# Minibinder design against an Actinomycetes NlpC/P60 protein

The target is an NlpC/P60 domain-containing protein from an Actinomycetes bacterium.

Target sequence, possibly one domain of the protein: MATRQQEVDKALTLRRQIKSTYEQLQRKLVTAQGVAQTHGTGRDGKAALAWGMKFVGSGANYDGLCLGFVDDAYAPPGGRMPTAIAQWYRTKSAGVAHPKNRNPPVGAQVFWWSGNPAKHVAIYAGGGMVLTTGAEGGRVGLVTMEHLDGYGPYLGWADAYYG

Starting minibinder: MSESEESSGRVGLSDKEQLKIAIFIREDISEIIREARKGDPGARRDLREMRRVAREFRRMLTSEEAKSILDSLIREVERFL

The predicted pose of the binder on its target:
């Protein structure tokens, strides 16, 4: 009985510690690495990351929905694409994609030619880390770009472009 | 003077954006075909994936020119496969 409540309390404490640690680092990473531009979004890249960080260790409603999670983070009023790979081609068409460049600014959308038919997209969090669905247990998490290279070839990064 | 409102289908893409997308897909398909002709073992799988991407955009887009490009690409991939 008390053990279940204790496990819930421990998980909540750990989540707060992870968020606090990331927020402290984020200011340094933005200074060193810049912030990506956004187009037609409701949130800029820093705000999108802050929103998405709330789902670290959870976010089961986003399992298999990598672009859906990313879209909700930027909260565009319209212009959502059906798949990550479709969004990649739109960013190329808009002139805001950077194929094969591995030095994204904070808040950029980052893309892989994964084994998933929709392919994969995540949000660059700085320091070589990305905020992504499909992390441990299929949940939202922070992982390295190198971890996602195991999904398939890296495509590049782009501004969050919705119109 | 009033500009015609661009109807870009379901996702809000201008005709110019739609054409550029079709052209970028064509460029990528052409490269994969070259790799397949060199014997790259993954290239046929990648062509099937790109055909799916082309079909997805074909369904979404409203530009007749962009759709025509995608139709030609899909046929070319099908002949190759």
């Amino acid at each position: 009985m008390a053990t279940r409540q204790q496990e819930v309390d421990k998980a909540l404490t750990l989540r707060r510690q992870i968020k606090s640690t990331y927020e402290q680092l984020q200011r340094k990473l933005v200074t060193a690495q810049g912030v990506a531009q956004t187009h037609g979004t409701g949130r800029d890249g820093k705000a999108a990351l802050a929103w998405g960080m709330k789902f670290v260790g959870s976010g089961a409603n986003y399992d298999g929905l990598c672009l859906g999670f990313v879209d909700d983070a930027y909260a565009p009023p319209g212009g959502r694409m059906p798949t990550a790979i479709a969004q990649w081609y739109r960013t190329k068409s808009a002139g805001v994609a950077h194929p094969k460049n591995r030095n994204p600014p904070v808040g950029a959308q980052v893309f892989w030619w994964s084994g998933n038919p929709a392919k994969h997209v995540a949000i660059y969090a700085g320091g070589g880390m990305v905020l992504t669905t499909g992390a441990e247990g299929g949940r939202v998490g922070l992982v390295t770009m190198e971890h996602l290279d195991g999904y398939g070839p890296y495509l590049g990064w782009a501004d969050a472009y919705y119109g | 003077m009033s500009e015609s409102e661009e109807s870009s289908g379901r996702v809000g893409l201008s005709d110019k954006e739609q054409l550029k997308i079709a052209i970028f897909i064509r460029e990528d398909i052409s490269e994969i075909i070259r790799e397949a002709r060199k014997g790259d073992p993954g290239a046929r799988r990648d062509l099937r994936e790109m055909r799916r991407v082309a079909r997805e955009f074909r369904r979404m887009l409203t530009s007749e020119e962009a759709k025509s490009i995608l139709d030609s690409l899909i046929r070319e991939v099908e002949r190759f496969l």

All structures here are models, and every effect on binding is computed from them rather than measured.

## Step 1: F24A

With F24A, the binder is predicted to bind worse. F24, on the binder's second helix, lies against the target's Y89 and K92. Alanine removes the aromatic ring, and the variant has no reliable modelled pose, so its contacts cannot be compared. The starting design remains the incumbent, the best design so far.

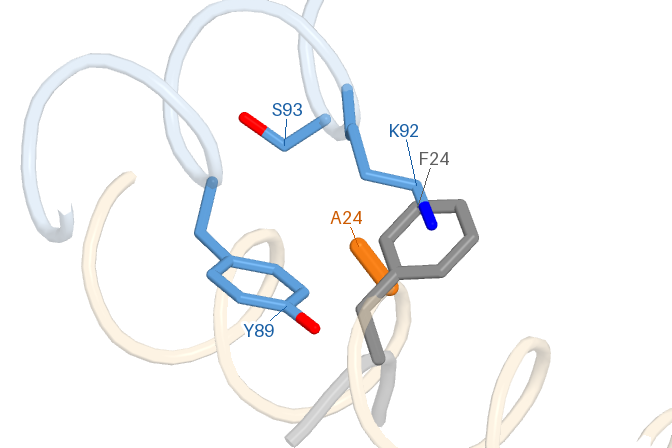
Binder swap F24A beside target Y89, K92 and S93, with the old side chain in gray, the new one in orange and target residues in blue. In every panel, a dashed line is a polar contact in that particular model; the description keeps to bonds found in a majority of the models.

## Step 2: V53I

V53I increases predicted affinity by a large margin. On the binder's third helix, V53 touches the target's I85 and Y89. Isoleucine keeps I85 and trades Y89 for W113, in a target loop. Its extra carbon probably helps it span the hydrophobic surface between helix and loop. The gain comes even though binder M50 leaves Y89 and binder R52 now sits near the like charge of target K119. This variant becomes the incumbent.

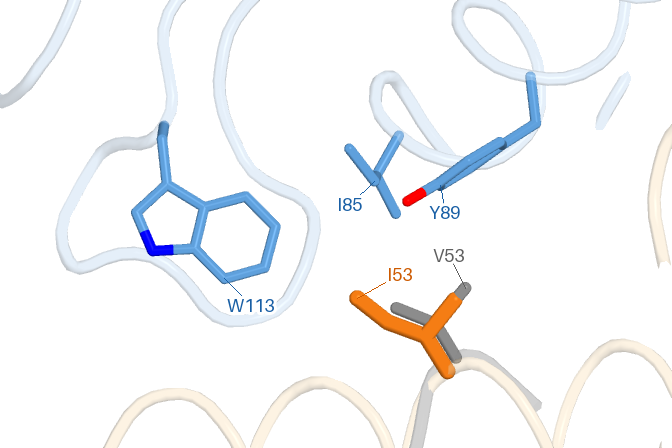
Binder swap V53I with target I85, Y89 and W113.

## Step 3: F24A

F24A, now made alongside I53, sends computed binding sharply down. Phenylalanine covers the target's Y89, K92 and S93, whereas alanine reaches only Y89. The lost packing is a plausible cost in this version of the binder, and F24 stays.

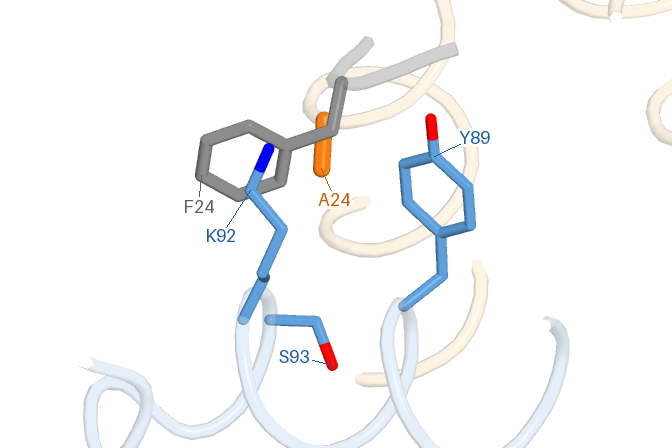
Binder swap F24A with target Y89, K92 and S93.

## Step 4: K20R and I25V

The predicted effect of K20R with I25V is negative. Both sit on the second helix. Arginine keeps the lysine's contact with target S93 and adds a hydrogen bond to its backbone, while valine touches target Y89 as isoleucine does. Elsewhere, binder E17 loses its hydrogen bond to target Y161. These changes do not clearly explain the decline, and neither swap is kept.

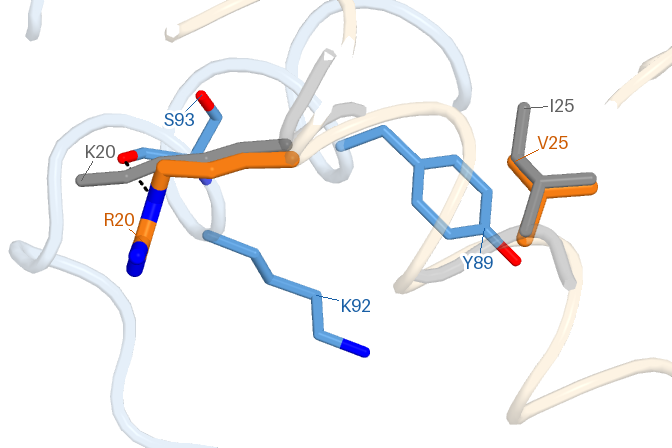
Binder swaps K20R and I25V with target Y89, K92 and S93.

## Step 5: F24E and M60I

Predicted affinity decreases steeply with F24E and M60I. Glutamate at 24 still touches the target's Y89 and K92 and forms a salt bridge with K92, but gives up S93. On the third helix, M60 rests on the target loop residues M81 and P82, and isoleucine retains only P82. An exposed salt bridge may be poor compensation for lost nonpolar packing, though either swap could be responsible. The incumbent stands.

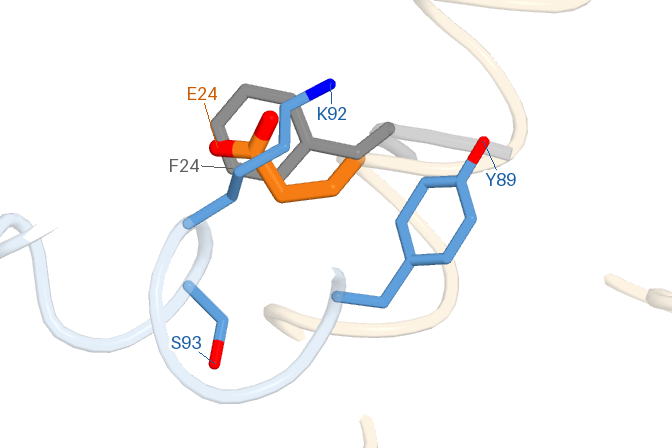
Binder swap F24E with target Y89, K92 and S93.

## Step 6: R10P, I32L and R52D

Together, R10P, I32L and R52D are predicted to make the design bind worse. R10, on the first helix, only grazes the target's G79 and R80, and proline makes no lasting contact. Position 32, on the second helix, has none before or after.

On the third helix, R52 lies against target P117 and hydrogen bonds to its backbone. Aspartate removes the like charge near target K119 but loses both interactions, while binder D46 gains packing against target W113. The lost P117 contacts may matter, as may placing proline in a helix. All three swaps are dropped.

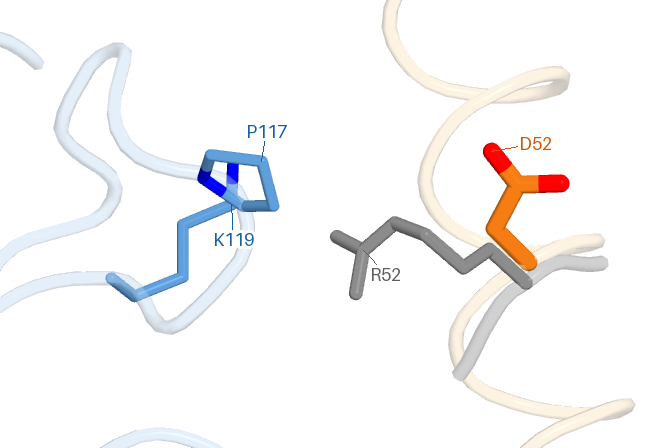
Binder swap R52D with target P117 and K119.

## Step 7: I25V and D46M

Computed binding goes up with I25V and D46M. Valine preserves the contact with target Y89. At 46, on the third helix, aspartate's hydrogen bond to target W113 gives way to methionine packing against it, a natural fit between a flexible nonpolar chain and an indole ring.

Binder E17 also exchanges its hydrogen bond to target Y161 for a salt bridge with target R90, and binder I21 gains contact with R90. Since I25V also appears in the unfavorable step 4, D46M is a tempting explanation, but neither swap is tested alone. Both enter the incumbent.

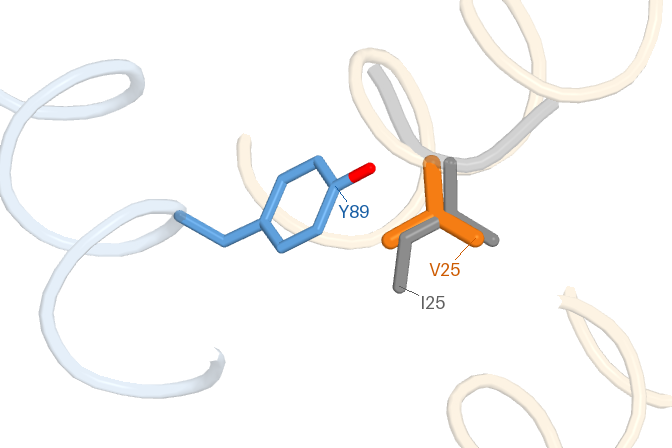
Binder swap I25V with target Y89.

## Step 8: E17S

E17S has a strongly negative predicted effect. E17, on the second helix, forms a salt bridge with target R90 and a backbone hydrogen bond with target S93. Short, neutral serine keeps the hydrogen bond but loses the salt bridge. This single swap suggests that the charge pair is valuable, and E17 is retained.

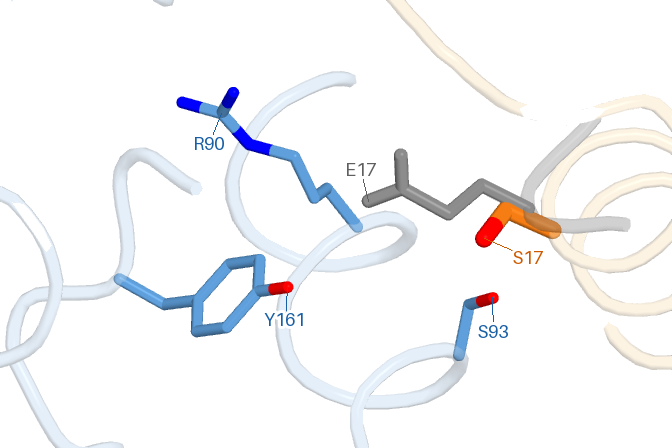
Binder swap E17S with target R90, S93 and Y161.

## Step 9: V25F

The V25F variant is predicted to bind much worse. Phenylalanine touches target Y89 just as valine does, without reaching a new partner, and binder E17 loses its salt bridge to target R90. The bulky ring may shift how the second helix sits, disturbing a contact two turns away. Valine stays.

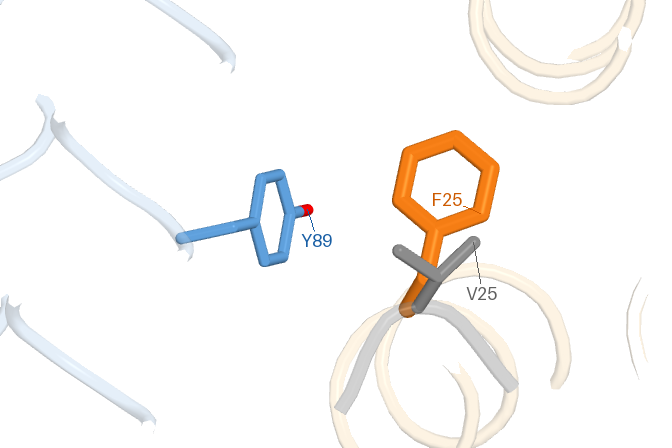
Binder swap V25F with target Y89.

## Step 10: L13V, E17D and I21V

L13V, E17D and I21V bring a large decrease in predicted affinity. In the incumbent, L13, in the loop before the second helix, touches the target's M81 and R90. E17 pairs with R90, and I21 lies against R90 and target Y89. Each swap keeps the chemical character but shortens the side chain, so the group may no longer reach R90. The variant cannot be placed with confidence, which leaves that idea unconfirmed, and it is set aside.

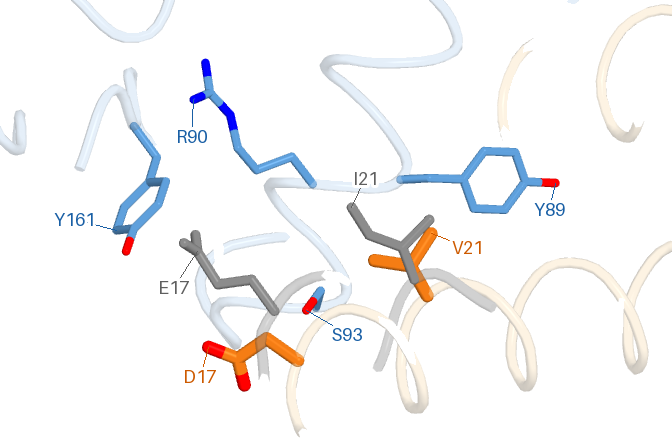
Binder swaps I21V and E17D with target Y89, R90, S93 and Y161.

## Step 11: E17K, E49R and F57Y

Computed binding falls a long way with E17K, E49R and F57Y. E17 pairs with target R90, and E49, on the third helix, pairs with target K119 while touching W113. Reversing both charges would replace attraction with repulsion. Further along the third helix, F57 sits against the target's A86 and Y89, where tyrosine would have to accommodate a hydroxyl. No dependable pose emerges, and the swaps cannot be separated. None is carried forward.

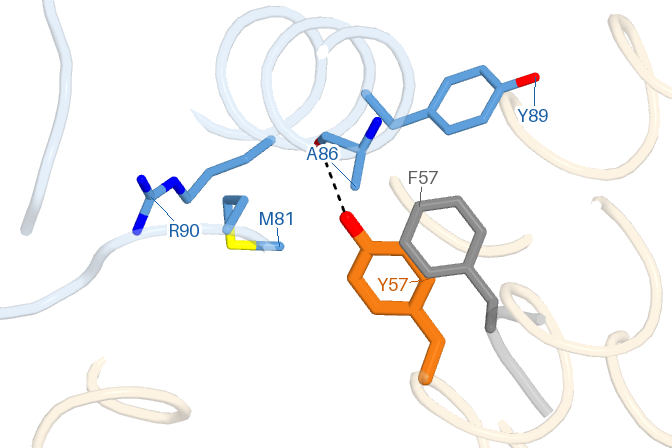
Binder swap F57Y with target M81, A86, Y89 and R90.

## Step 12: E17W

On its own, E17W is predicted to bind far worse. Tryptophan is bulky and uncharged, so it cannot reproduce glutamate's salt bridge to target R90. The modelled placement is too uncertain to show what the ring does instead, but the result agrees with E17S in pointing to a need for the acid. The incumbent is unchanged.

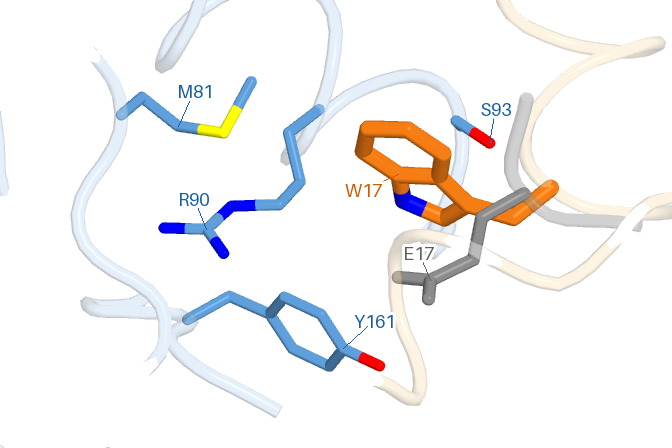
Binder swap E17W with target M81, R90, S93 and Y161.

## Step 13: I21D

Predicted affinity decreases greatly with I21D. Isoleucine rests against the target's Y89 and R90. Although aspartate might seem a good partner for the arginine, the variant has no trustworthy pose. The position probably needs nonpolar bulk against the tyrosine ring and the arginine's hydrocarbon stem, and I21 stays.

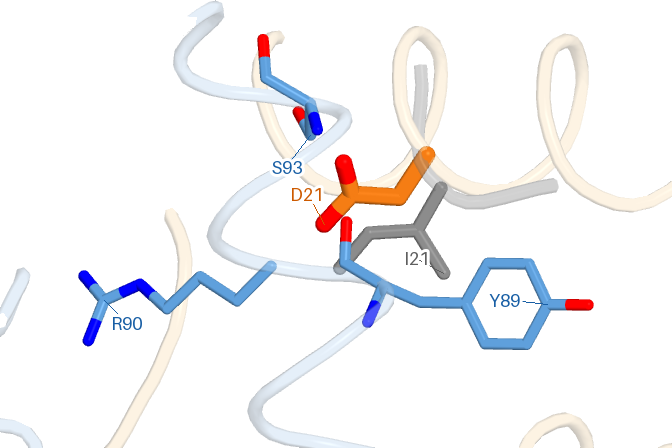
Binder swap I21D, overlaid on the earlier design's pose, with target Y89, R90 and S93.

## Step 14: F24D and E49I

For F24D with E49I, the predicted effect is large and negative. Aspartate puts a charge where phenylalanine covers the target's Y89, K92 and S93. Isoleucine removes the acid that pairs with target K119 beside W113. Either could be costly, and with the binder's placement unresolved, their shares are unknown. Both are discarded.

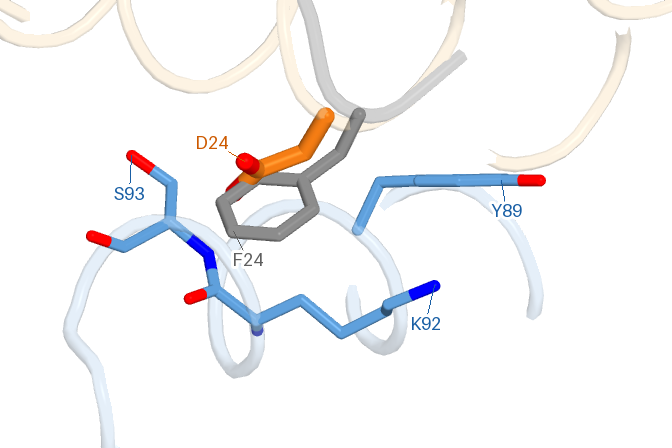
Binder swap F24D, overlaid on the earlier design's pose, with target Y89, K92 and S93.

## Step 15: E49D

With E49D, the design is predicted to bind better. Aspartate keeps glutamate's salt bridge to target K119 and its packing against target W113, and adds a hydrogen bond to W113. The shorter chain appears to place the carboxylate where it can serve both partners. D49 joins the incumbent.

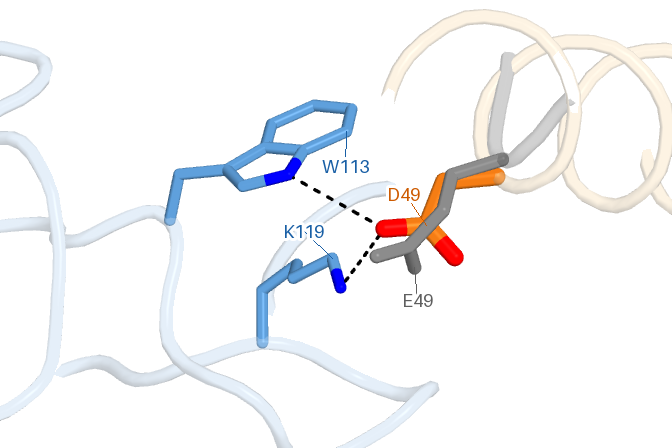
Binder swap E49D with target W113 and K119.

## Step 16: G9K, F24A and E56D

Predicted affinity increases with G9K, F24A and E56D. Neither position 9, on the first helix, nor position 56, on the third, holds a steady target contact before or after. Alanine at 24 again keeps target Y89 and gives up K92 and S93. Binder M50 regains contact with Y89, while binder E17 loses its backbone hydrogen bond to S93.

F24A alone is unfavorable in steps 1 and 3, so context seems to matter. The binder now carries V25, M46 and D49, and lysine may steady the first helix better than glycine does. The contacts do not settle the cause. All three swaps are carried forward.

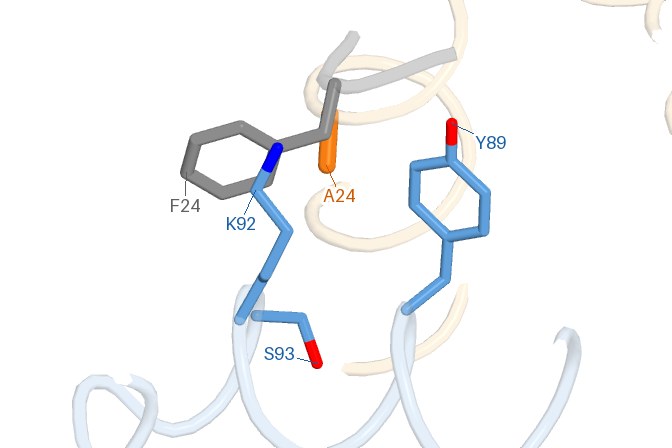
Binder swap F24A with target Y89, K92 and S93.

## Step 17: A24L

A24L makes computed binding go down. Leucine touches target Y89 and recovers the contacts with K92 and S93, but binder I21 loses target R90 and binder M50 loses Y89. In this version of the binder, a larger residue at 24 seems to gain local contact at the expense of the fit elsewhere. Alanine is kept.

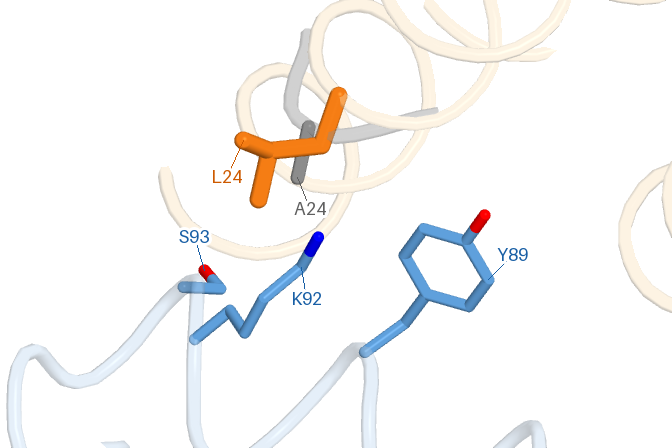
Binder swap A24L with target Y89, K92 and S93.

## The final design

The best design is the incumbent from step 16, carrying G9K, F24A, I25V, D46M, E49D, V53I and E56D. It has a confidently modelled interface and is predicted to bind far better than the starting design.

Final sequence: MSESEESSKRVGLSDKEQLKIAIAVREDISEIIREARKGDPGARRMLRDMRRIARDFRRMLTSEEAKSILDSLIREVERFL

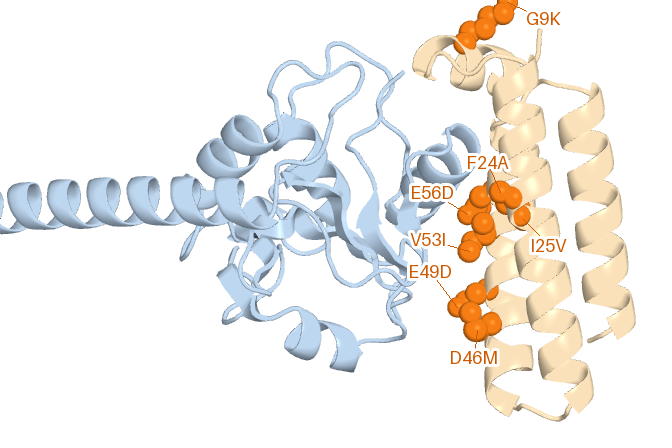
The whole final complex, with the target in pale blue, the binder in pale orange and side chains that differ from the start as orange spheres.

## What this target wants from a binder

The predictions favor nonpolar packing around the target's Y89 and W113. Binder I21, A24, V25, M50 and F57 surround Y89, while M46, M50 and I53 meet W113. Isoleucine at 53, which also touches target I85, gives the clearest computed gain from a single swap. Binder L13 on target R90, and M60 on target M81 and P82, extend the packing, though neither is varied alone.

The models also favor acids facing the target's basic residues: glutamate at binder position 17 for R90, and aspartate at 49 for K119 and a hydrogen bond to W113. Binder D28 pairs with target K92 and hydrogen bonds to Y89, but is never varied.

The predictions argue against removing the acid at 17, putting a charge at 21 or placing a bulky ring at 25. Combinations that put an acid at 24 or remove the one at 49 also fare poorly. The preferred size at 24 depends on the rest of the binder: phenylalanine is favored over alanine early on, and alanine over leucine in the final design.